Target, a DNA binding protein: MAESKKDVKEETKKAKAAPKQPTPIKPYIHVDTFLKTAIPLFGMSNVQAAGFRALMNGRQYQRDEQVFVDELKAYLKIK

Starting design, a minibinder of 69 residues: SSPRERRRAFLRNIRRIEELLRELEALPKRAARAEADSRPALAAAKKSGSPELALEFVRAMEEALREVQ

Modelled complex:
Amino acid sequence: MAESKKDVKEETKKAKAAPKQPTPIKPYIHVDTFLKTAIPLFGMSNVQAAGFRALMNGRQYQRDEQVFVDELKAYLKIK
Amino acid sequence: SSPRERRRAFLRNIRRIEELLRELEALPKRAARAEADSRPALAAAKKSGSPELALEFVRAMEEALREVQ
């Protein structure tokens, strides 16, 4: 069977595997926006909020809010 | 501002934070929450290298000191 004509098809397959699913583009969430709800929710002090802002320096924007939640829980040592 | 000026501002703010932490340590038990909150924040501020984030932390600590007096 001539299914093994692969050079072009394999390259094309890799290119076709690249087309995105129709996944919604998530907007970035800034750490300050996250903290507006997280401060009252976790009972954070202003000192804790300033510390978390400093912790997230260089990564102030996240598309997945769970990244902020996981980092904050680790920072606050809760669970 | 130049990279050197930014580093000097960062180090000045870090020194101020360390002074404020020593003041919290000298206060009675009512400062314990603020002291406990400050130690992980100081570690994060030191790693950040950001004079703006260090200054925000200075301001938060100054408020915390006013609240415990």
């Amino acid at each position: 069977m001539a299914e093994s004509k692969k050079d072009v098809k394999e390259e094309t397959k890799k290119a076709k595997a690249a087309p995105k699913q129709p996944t919604p583009i998530k907007p970035y969430i800034h750490v300050d926006t996250f903290l507006k709800t997280a401060i009252p929710l976790f009972g954070m002090s202003n000192v804790q909020a300033a510390g978390f802002r400093a912790l997230m320096n260089g990564r102030q924007y996240q598309r997945d809010e769970q990244v902020f939640v996981d980092e904050l829980k680790a920072y606050l040592k809760i669970k | 501002s130049s990279p050197r000026e930014r580093r000097r501002a960062f180090l000045r703010n870090i020194r101020r934070i360390e002074e404020l932490l020593r003041e919290l340590e000298a206060l009675p038990k009512r400062a314990a929450r603020a002291e406990a909150d400050s130690r992980p924040a100081l570690a994060a501020a030191k790693k950040s290298g950001s004079p703006e984030l260090a200054l925000e932390f200075v301001r938060a600590m100054e408020e915390a000191l006013r609240e415990v007096q």

The site centred on a mostly helical stretch of the target from S45 to N57, together with Y75. From the binder's second helix, R33 and D37 made hydrogen bonds around target Q48, P40 and A41 met target Y75, and A44 and S48 lay along target A54, L55 and N57. From the third helix, L53, F57 and A60 covered a strip running from target N57 back to N46. All structures and binding outcomes described here were computed, and none was measured.

Each mutant was compared with the parent sequence, meaning the best design up to that point. Only swaps that improved on it were carried forward.

## Mutant 1: A44L

A44L made the binder no better or worse in predicted binding, so alanine stayed. On the second helix, leucine kept alanine's contacts with target A54 and L55 and also reached Y75, while binder E56 gained a salt bridge to target R53. However, binder P40 and A41 lost their hold on target Y75, and binder S48 left target A54. The gains and losses may have cancelled.

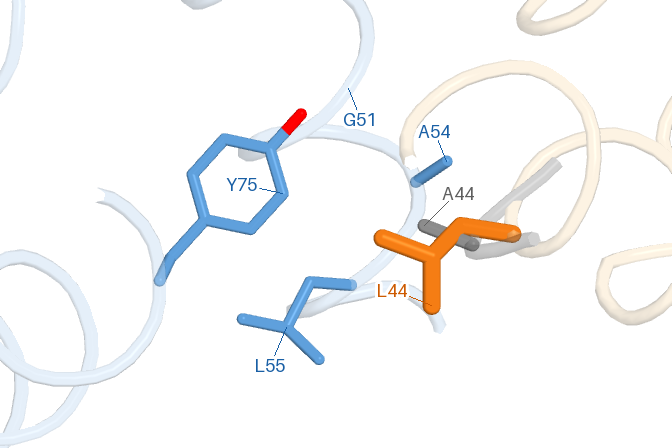
A44L, with the old side chain in gray, the new one in orange, and target G51, A54, L55 and Y75 in blue. The close-ups each come from a single predicted structure, whose polar contacts are dashed; only those that persist from model to model count as bonds in the text.

## Mutant 2: F57V

According to the structural model, F57V increased binding, and this mutant became the parent sequence. Phenylalanine on the third helix had rested against target V47 and A50. Valine touched only A50, and binder M61 took up the contact with V47. Removing the bulky ring probably let the helix settle more comfortably against the target.

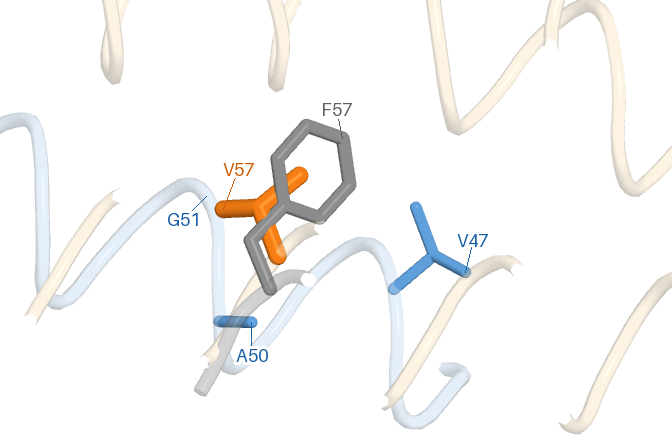
F57V beside target V47, A50 and G51.

## Mutant 3: A41Y

For A41Y, predicted affinity fell far below that of the parent sequence. Alanine on the second helix had hydrogen bonded to target Y75 through its backbone. Tyrosine instead pressed against target V47, Q48, G51 and Y75, while binder R33 lost its bonds to target G43 and Q48, and binder D37 its bond to target S45. The ring may have wedged the surfaces apart.

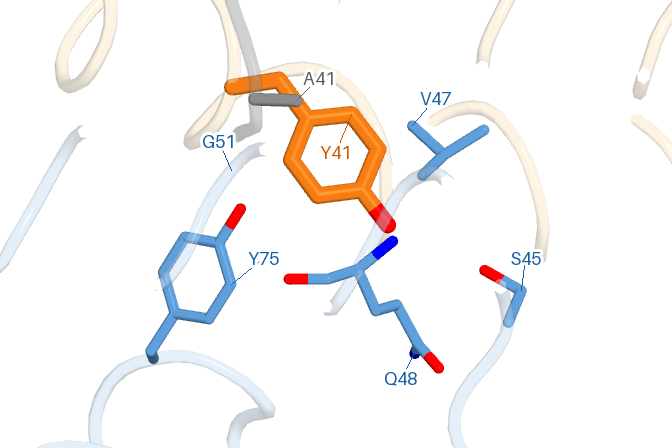
A41Y among target S45, V47, Q48, G51 and Y75.

## Mutant 4: D37L

The computed binding outcome for D37L was a gain, and the swap joined F57V in the parent sequence. Aspartate on the second helix had hydrogen bonded to target S45 and Q48 and touched V47. Leucine simply lay against Q48, and binder R33 also gave up its bonds to target G43 and Q48. Burying a charge costs favorable interactions with water, so the polar network may have been worth less than a nonpolar contact.

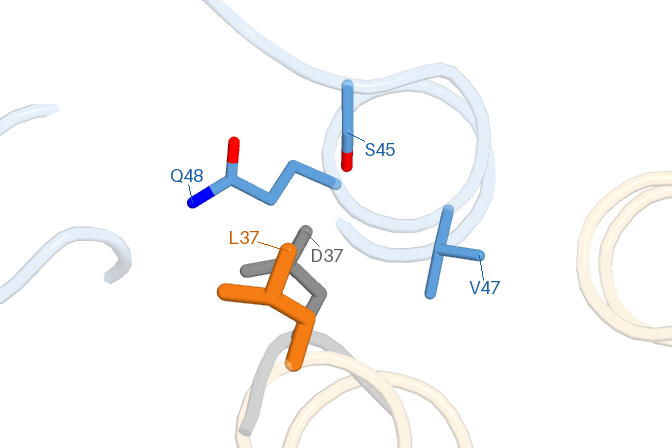
D37L facing target S45, V47 and Q48.

## Mutant 5: V57F

Modelling placed V57F far below the parent sequence. Valine had sat against target A50, but with phenylalanine restored, the binder could not be positioned reliably, leaving no contacts to interpret. The result agreed with the earlier preference for valine. Since the starting design had accommodated the ring, its cost may have depended on the leucine now at binder position 37.

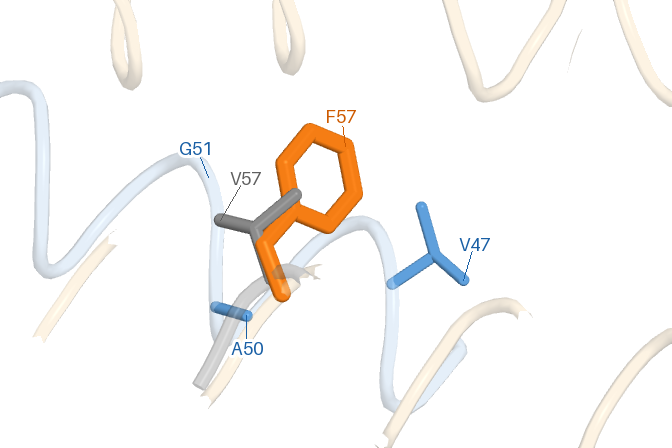
V57F with target V47, A50 and G51.

## Mutant 6: E56K

E56K was predicted to make the binder hold the target less well. Both glutamate and lysine at this third-helix position only grazed target A50 and R53, so the contacts did not explain the decline. One plausible cause was repulsion between the new positive charge and target R53.

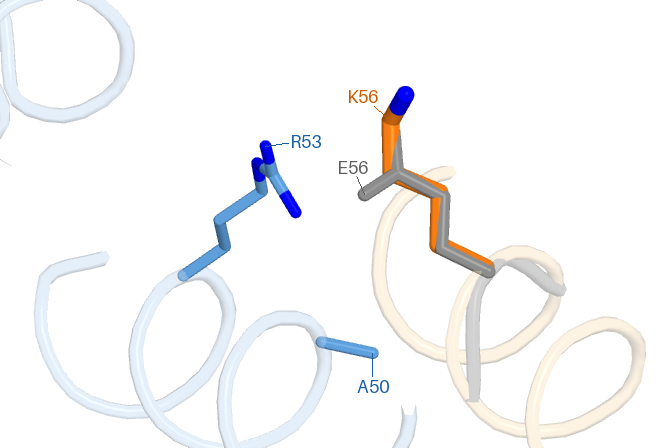
E56K near target A50 and R53.

## Mutant 7: L53A

In the structural model, L53A decreased binding. Leucine on the third helix had spanned target R53, A54 and N57, whereas alanine reached only A54. A lone methyl group was probably too little to cover this end of the site, and leucine was retained.

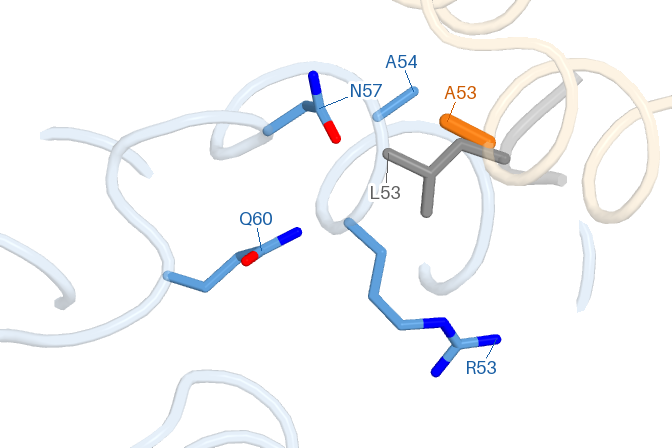
L53A opposite target R53, A54, N57 and Q60.

## Mutant 8: A41E

With A41E, expected affinity declined steeply from the parent sequence. In place of alanine's backbone bond, glutamate made its own hydrogen bond to target Y75 and also contacted V47, Q48 and G51. Binder E63 lost a bond to target N46 that the parent had by then acquired. A longer, charged side chain seemed poorly suited to so confined a space.

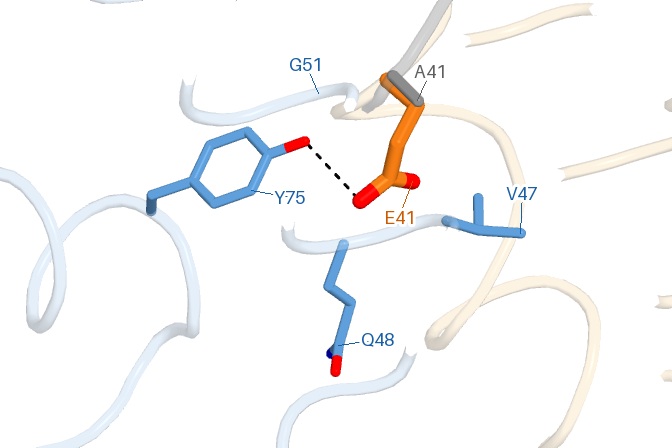
A41E among target V47, Q48, G51 and Y75.

## Mutant 9: A41Y with L37 present

The predicted outcome for A41Y, now in a parent carrying D37L, was again a large loss. Tyrosine once more traded the backbone bond for contacts with target V47, Q48, G51 and Y75, and binder A44 came away from target G51. The bonds from binder R33 and D37 were already gone, so crowding was a likelier common cause than damage to that network.

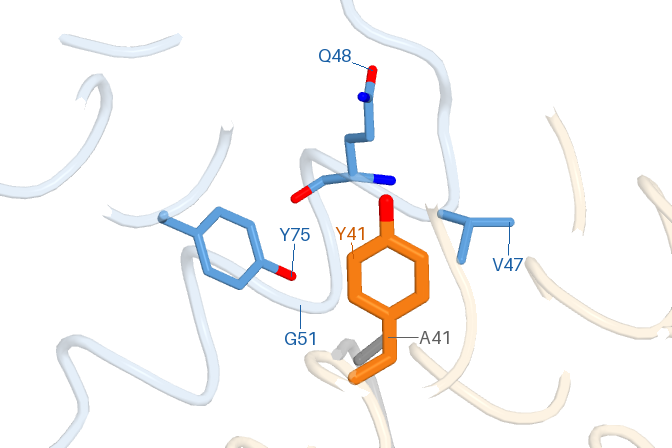
A41Y beside target V47, Q48, G51 and Y75.

## Mutant 10: P28G

The prediction for P28G placed it above the parent sequence, and the swap was carried forward with F57V and D37L. Neither residue at this binder loop position made a lasting contact with the target, so the interface offered no explanation. Glycine allows many more backbone conformations than proline and may have eased strain in the loop.

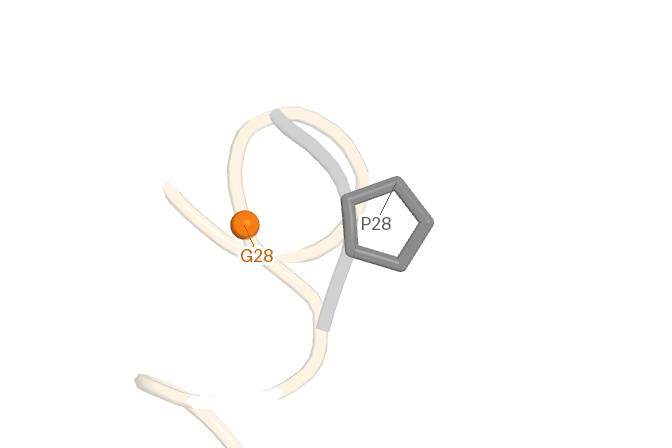
P28G, with no target residue close enough to be drawn.

## Mutant 11: S38G

S38G left the binder's modelled binding about the same, and serine stayed. Both residues at this second-helix position only brushed target V47. Neighboring binder L37 gained a contact with V47, without evident benefit. The serine hydroxyl appeared to contribute little to the interface.

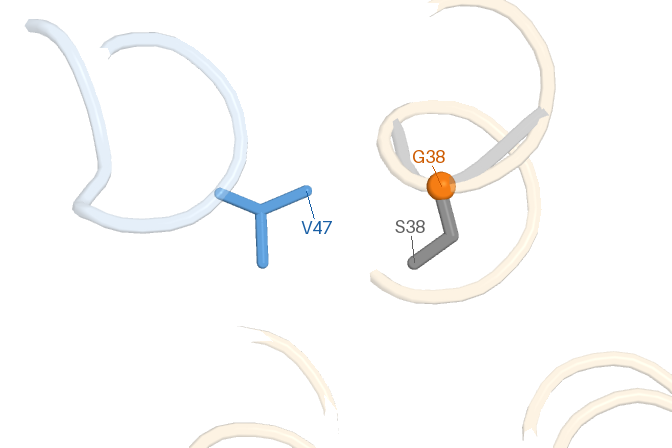
S38G near target V47.

## Mutant 12: E63V

According to the model, E63V left binding essentially unaffected. Glutamate on the third helix had hydrogen bonded to target N46, while valine made no consistent contact. That bond seemed dispensable, as is common at the rim of an interface, where water can replace a lost partner.

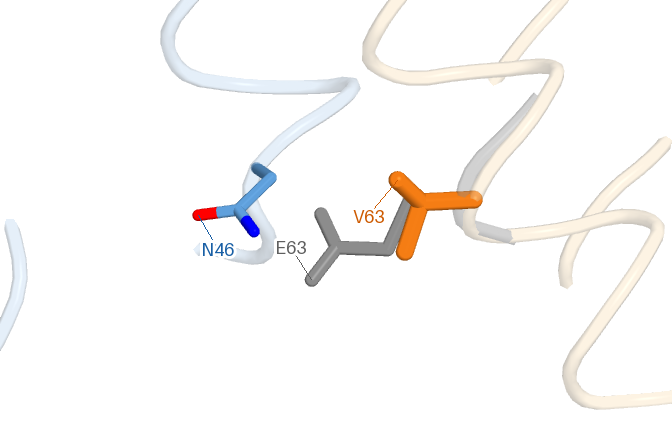
E63V alongside target N46.

## Mutant 13: A41I

For A41I, computed affinity dropped sharply from the parent sequence. Isoleucine met target V47 and G51 but lacked alanine's backbone bond to Y75. Binder A44, S48 and E63 also lost contacts with target A54, N57 and N46, respectively. Aromatic, acidic and aliphatic replacements had now all fared badly, which pointed to size as the shared problem.

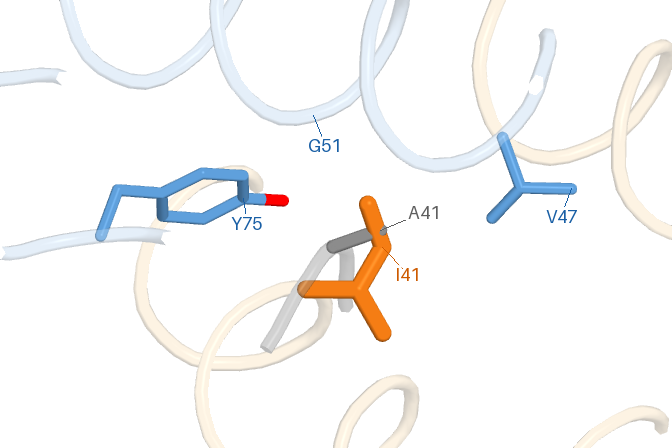
A41I facing target V47, G51 and Y75.

## Mutant 14: P40R

The predicted binding outcome for P40R was a wash, so proline remained. On the second helix, arginine preserved proline's contact with target Y75, added a hydrogen bond to that residue's backbone, and reached target K77. This also brought two positive charges close together, which may have offset the new interactions.

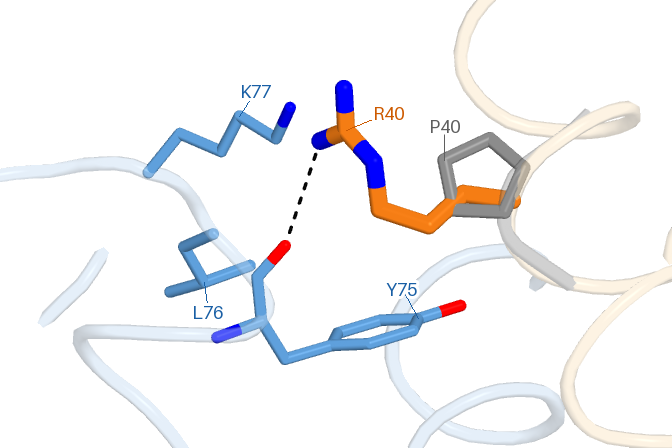
P40R beside target Y75, L76 and K77.

## Mutant 15: A44I

Modelling put A44I far below the parent sequence. Isoleucine kept target A54 and L55 and added Y75, and binder L37 gained target V47. As with A44L, binder P40 and A41 lost target Y75, and binder S48 lost target A54. Such similar contacts did not explain the different outcomes. Isoleucine's branching next to the backbone may have fitted the helix less well, though the two mutants also had different parents.

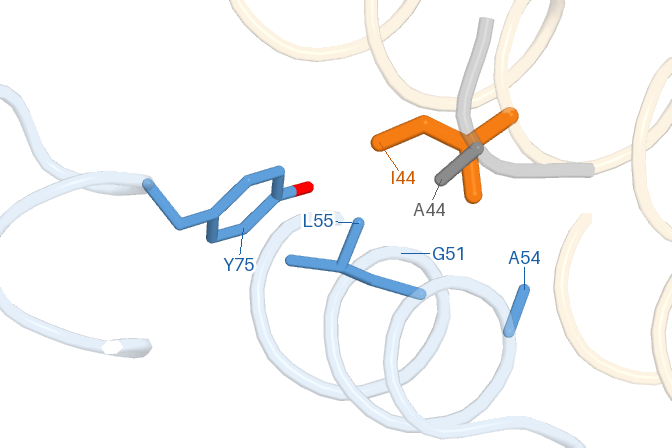
A44I among target G51, A54, L55 and Y75.

## Mutant 16: A60S

A60S made no appreciable difference to predicted binding and was not kept. Serine on the third helix lay against target N46 and V47, just as alanine had. The position appeared to accept either small side chain, with the added hydroxyl finding no new bond to the target.

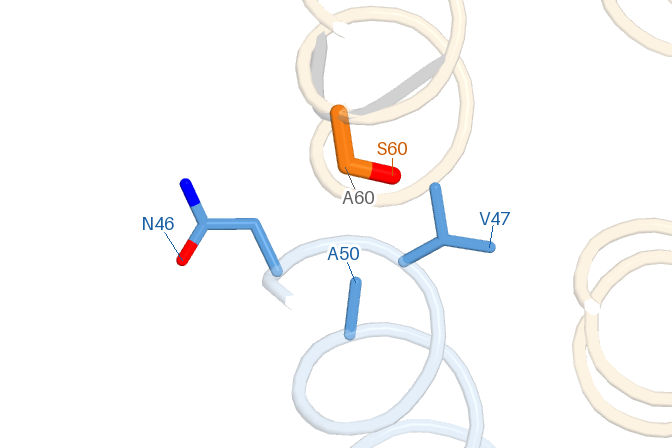
A60S opposite target N46, V47 and A50.

## Mutant 17: V57L

In the structural model, V57L left binding about where it was, so valine stayed. Leucine made the same contact with target A50 and gained nothing from its extra length. Set beside the phenylalanine results, this suggested room for a medium aliphatic side chain but a poor fit for a rigid ring.

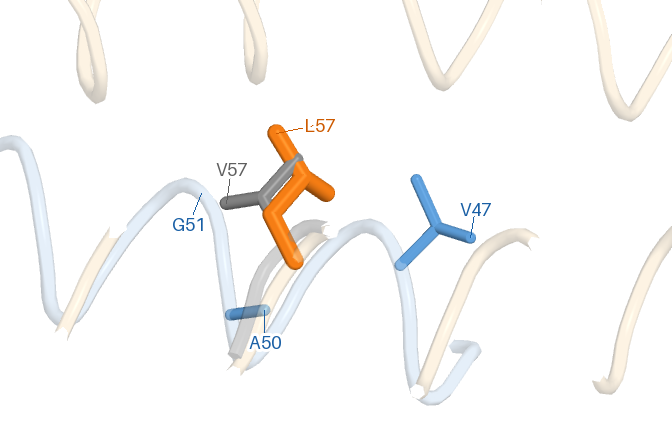
V57L with target V47, A50 and G51.

## Mutant 18: E56V

With E56V, expected affinity showed no real departure from the parent sequence. Valine settled against target A50, where glutamate had only skimmed A50 and R53. Since the negative charge could be removed at no apparent cost, the decline with E56K more likely came from introducing lysine than from losing glutamate.

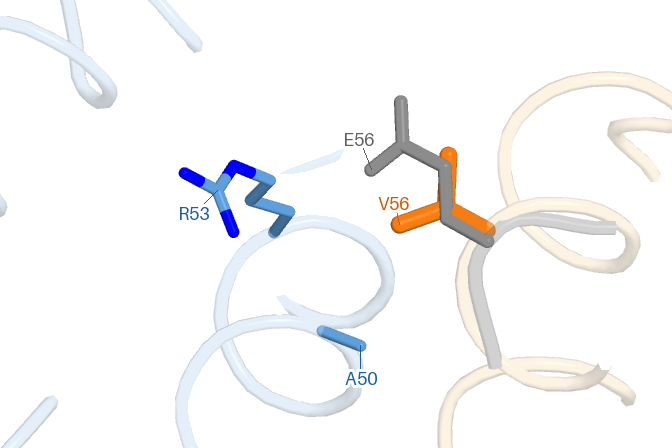
E56V near target A50 and R53.

## Mutant 19: L53V

The computed outcome for L53V was neither a gain nor a loss, and leucine remained. Valine gave up target R53 but still reached A54 and N57, while binder S48 lost its contact with target A54 and its backbone bond to N57. Unlike alanine, valine apparently supplied enough nonpolar bulk for this position.

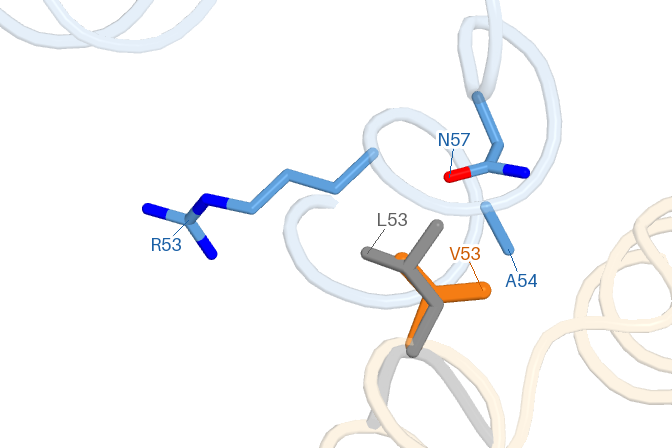
L53V facing target R53, A54 and N57.

## The resulting design

The best design combined F57V, D37L and P28G. It ranked far above the starting design in predicted binding, and its interface was modelled with confidence.

Final sequence: SSPRERRRAFLRNIRRIEELLRELEALGKRAARAEALSRPALAAAKKSGSPELALEVVRAMEEALREVQ

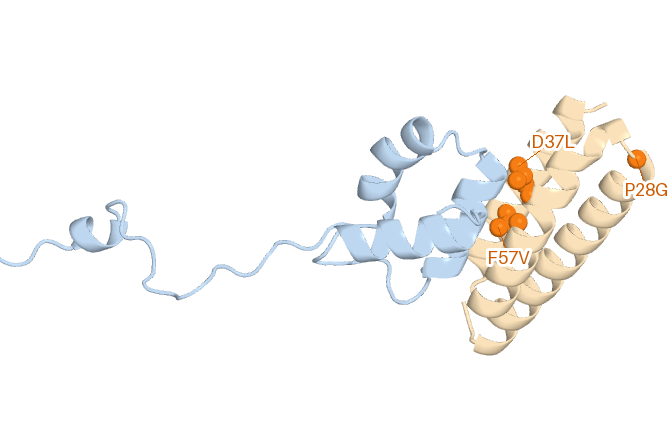
The whole final complex, with the target in pale blue, the binder in pale orange, and the side chains that differ from the start as orange spheres.

## What the target wanted

On the binder's second helix, the predictions favored a close approach through small side chains. Position 41 needed alanine, with its backbone bonded to target Y75, and every larger residue tried was heavily penalized. Alanine also suited position 44, against target A54 and L55, where leucine was tolerated in the starting design. Leucine was preferred to aspartate at position 37, beside target Q48. Binder P40 and S48 completed this face, and glycine was favored over proline at loop position 28, away from the target.

On the third helix, the predictions favored medium aliphatic residues: leucine or valine at position 53, over target A54 and N57, and either one at position 57, over target A50. Alanine or serine served at position 60, against target N46 and V47. The swaps tried at binder positions 38, 40 and 63 mattered little, and extra contacts or hydrogen bonds were an unreliable guide to improvement. The binder features to avoid were bulk at 41, isoleucine at 44, alanine at 53, phenylalanine at 57, and lysine at 56 beside target R53.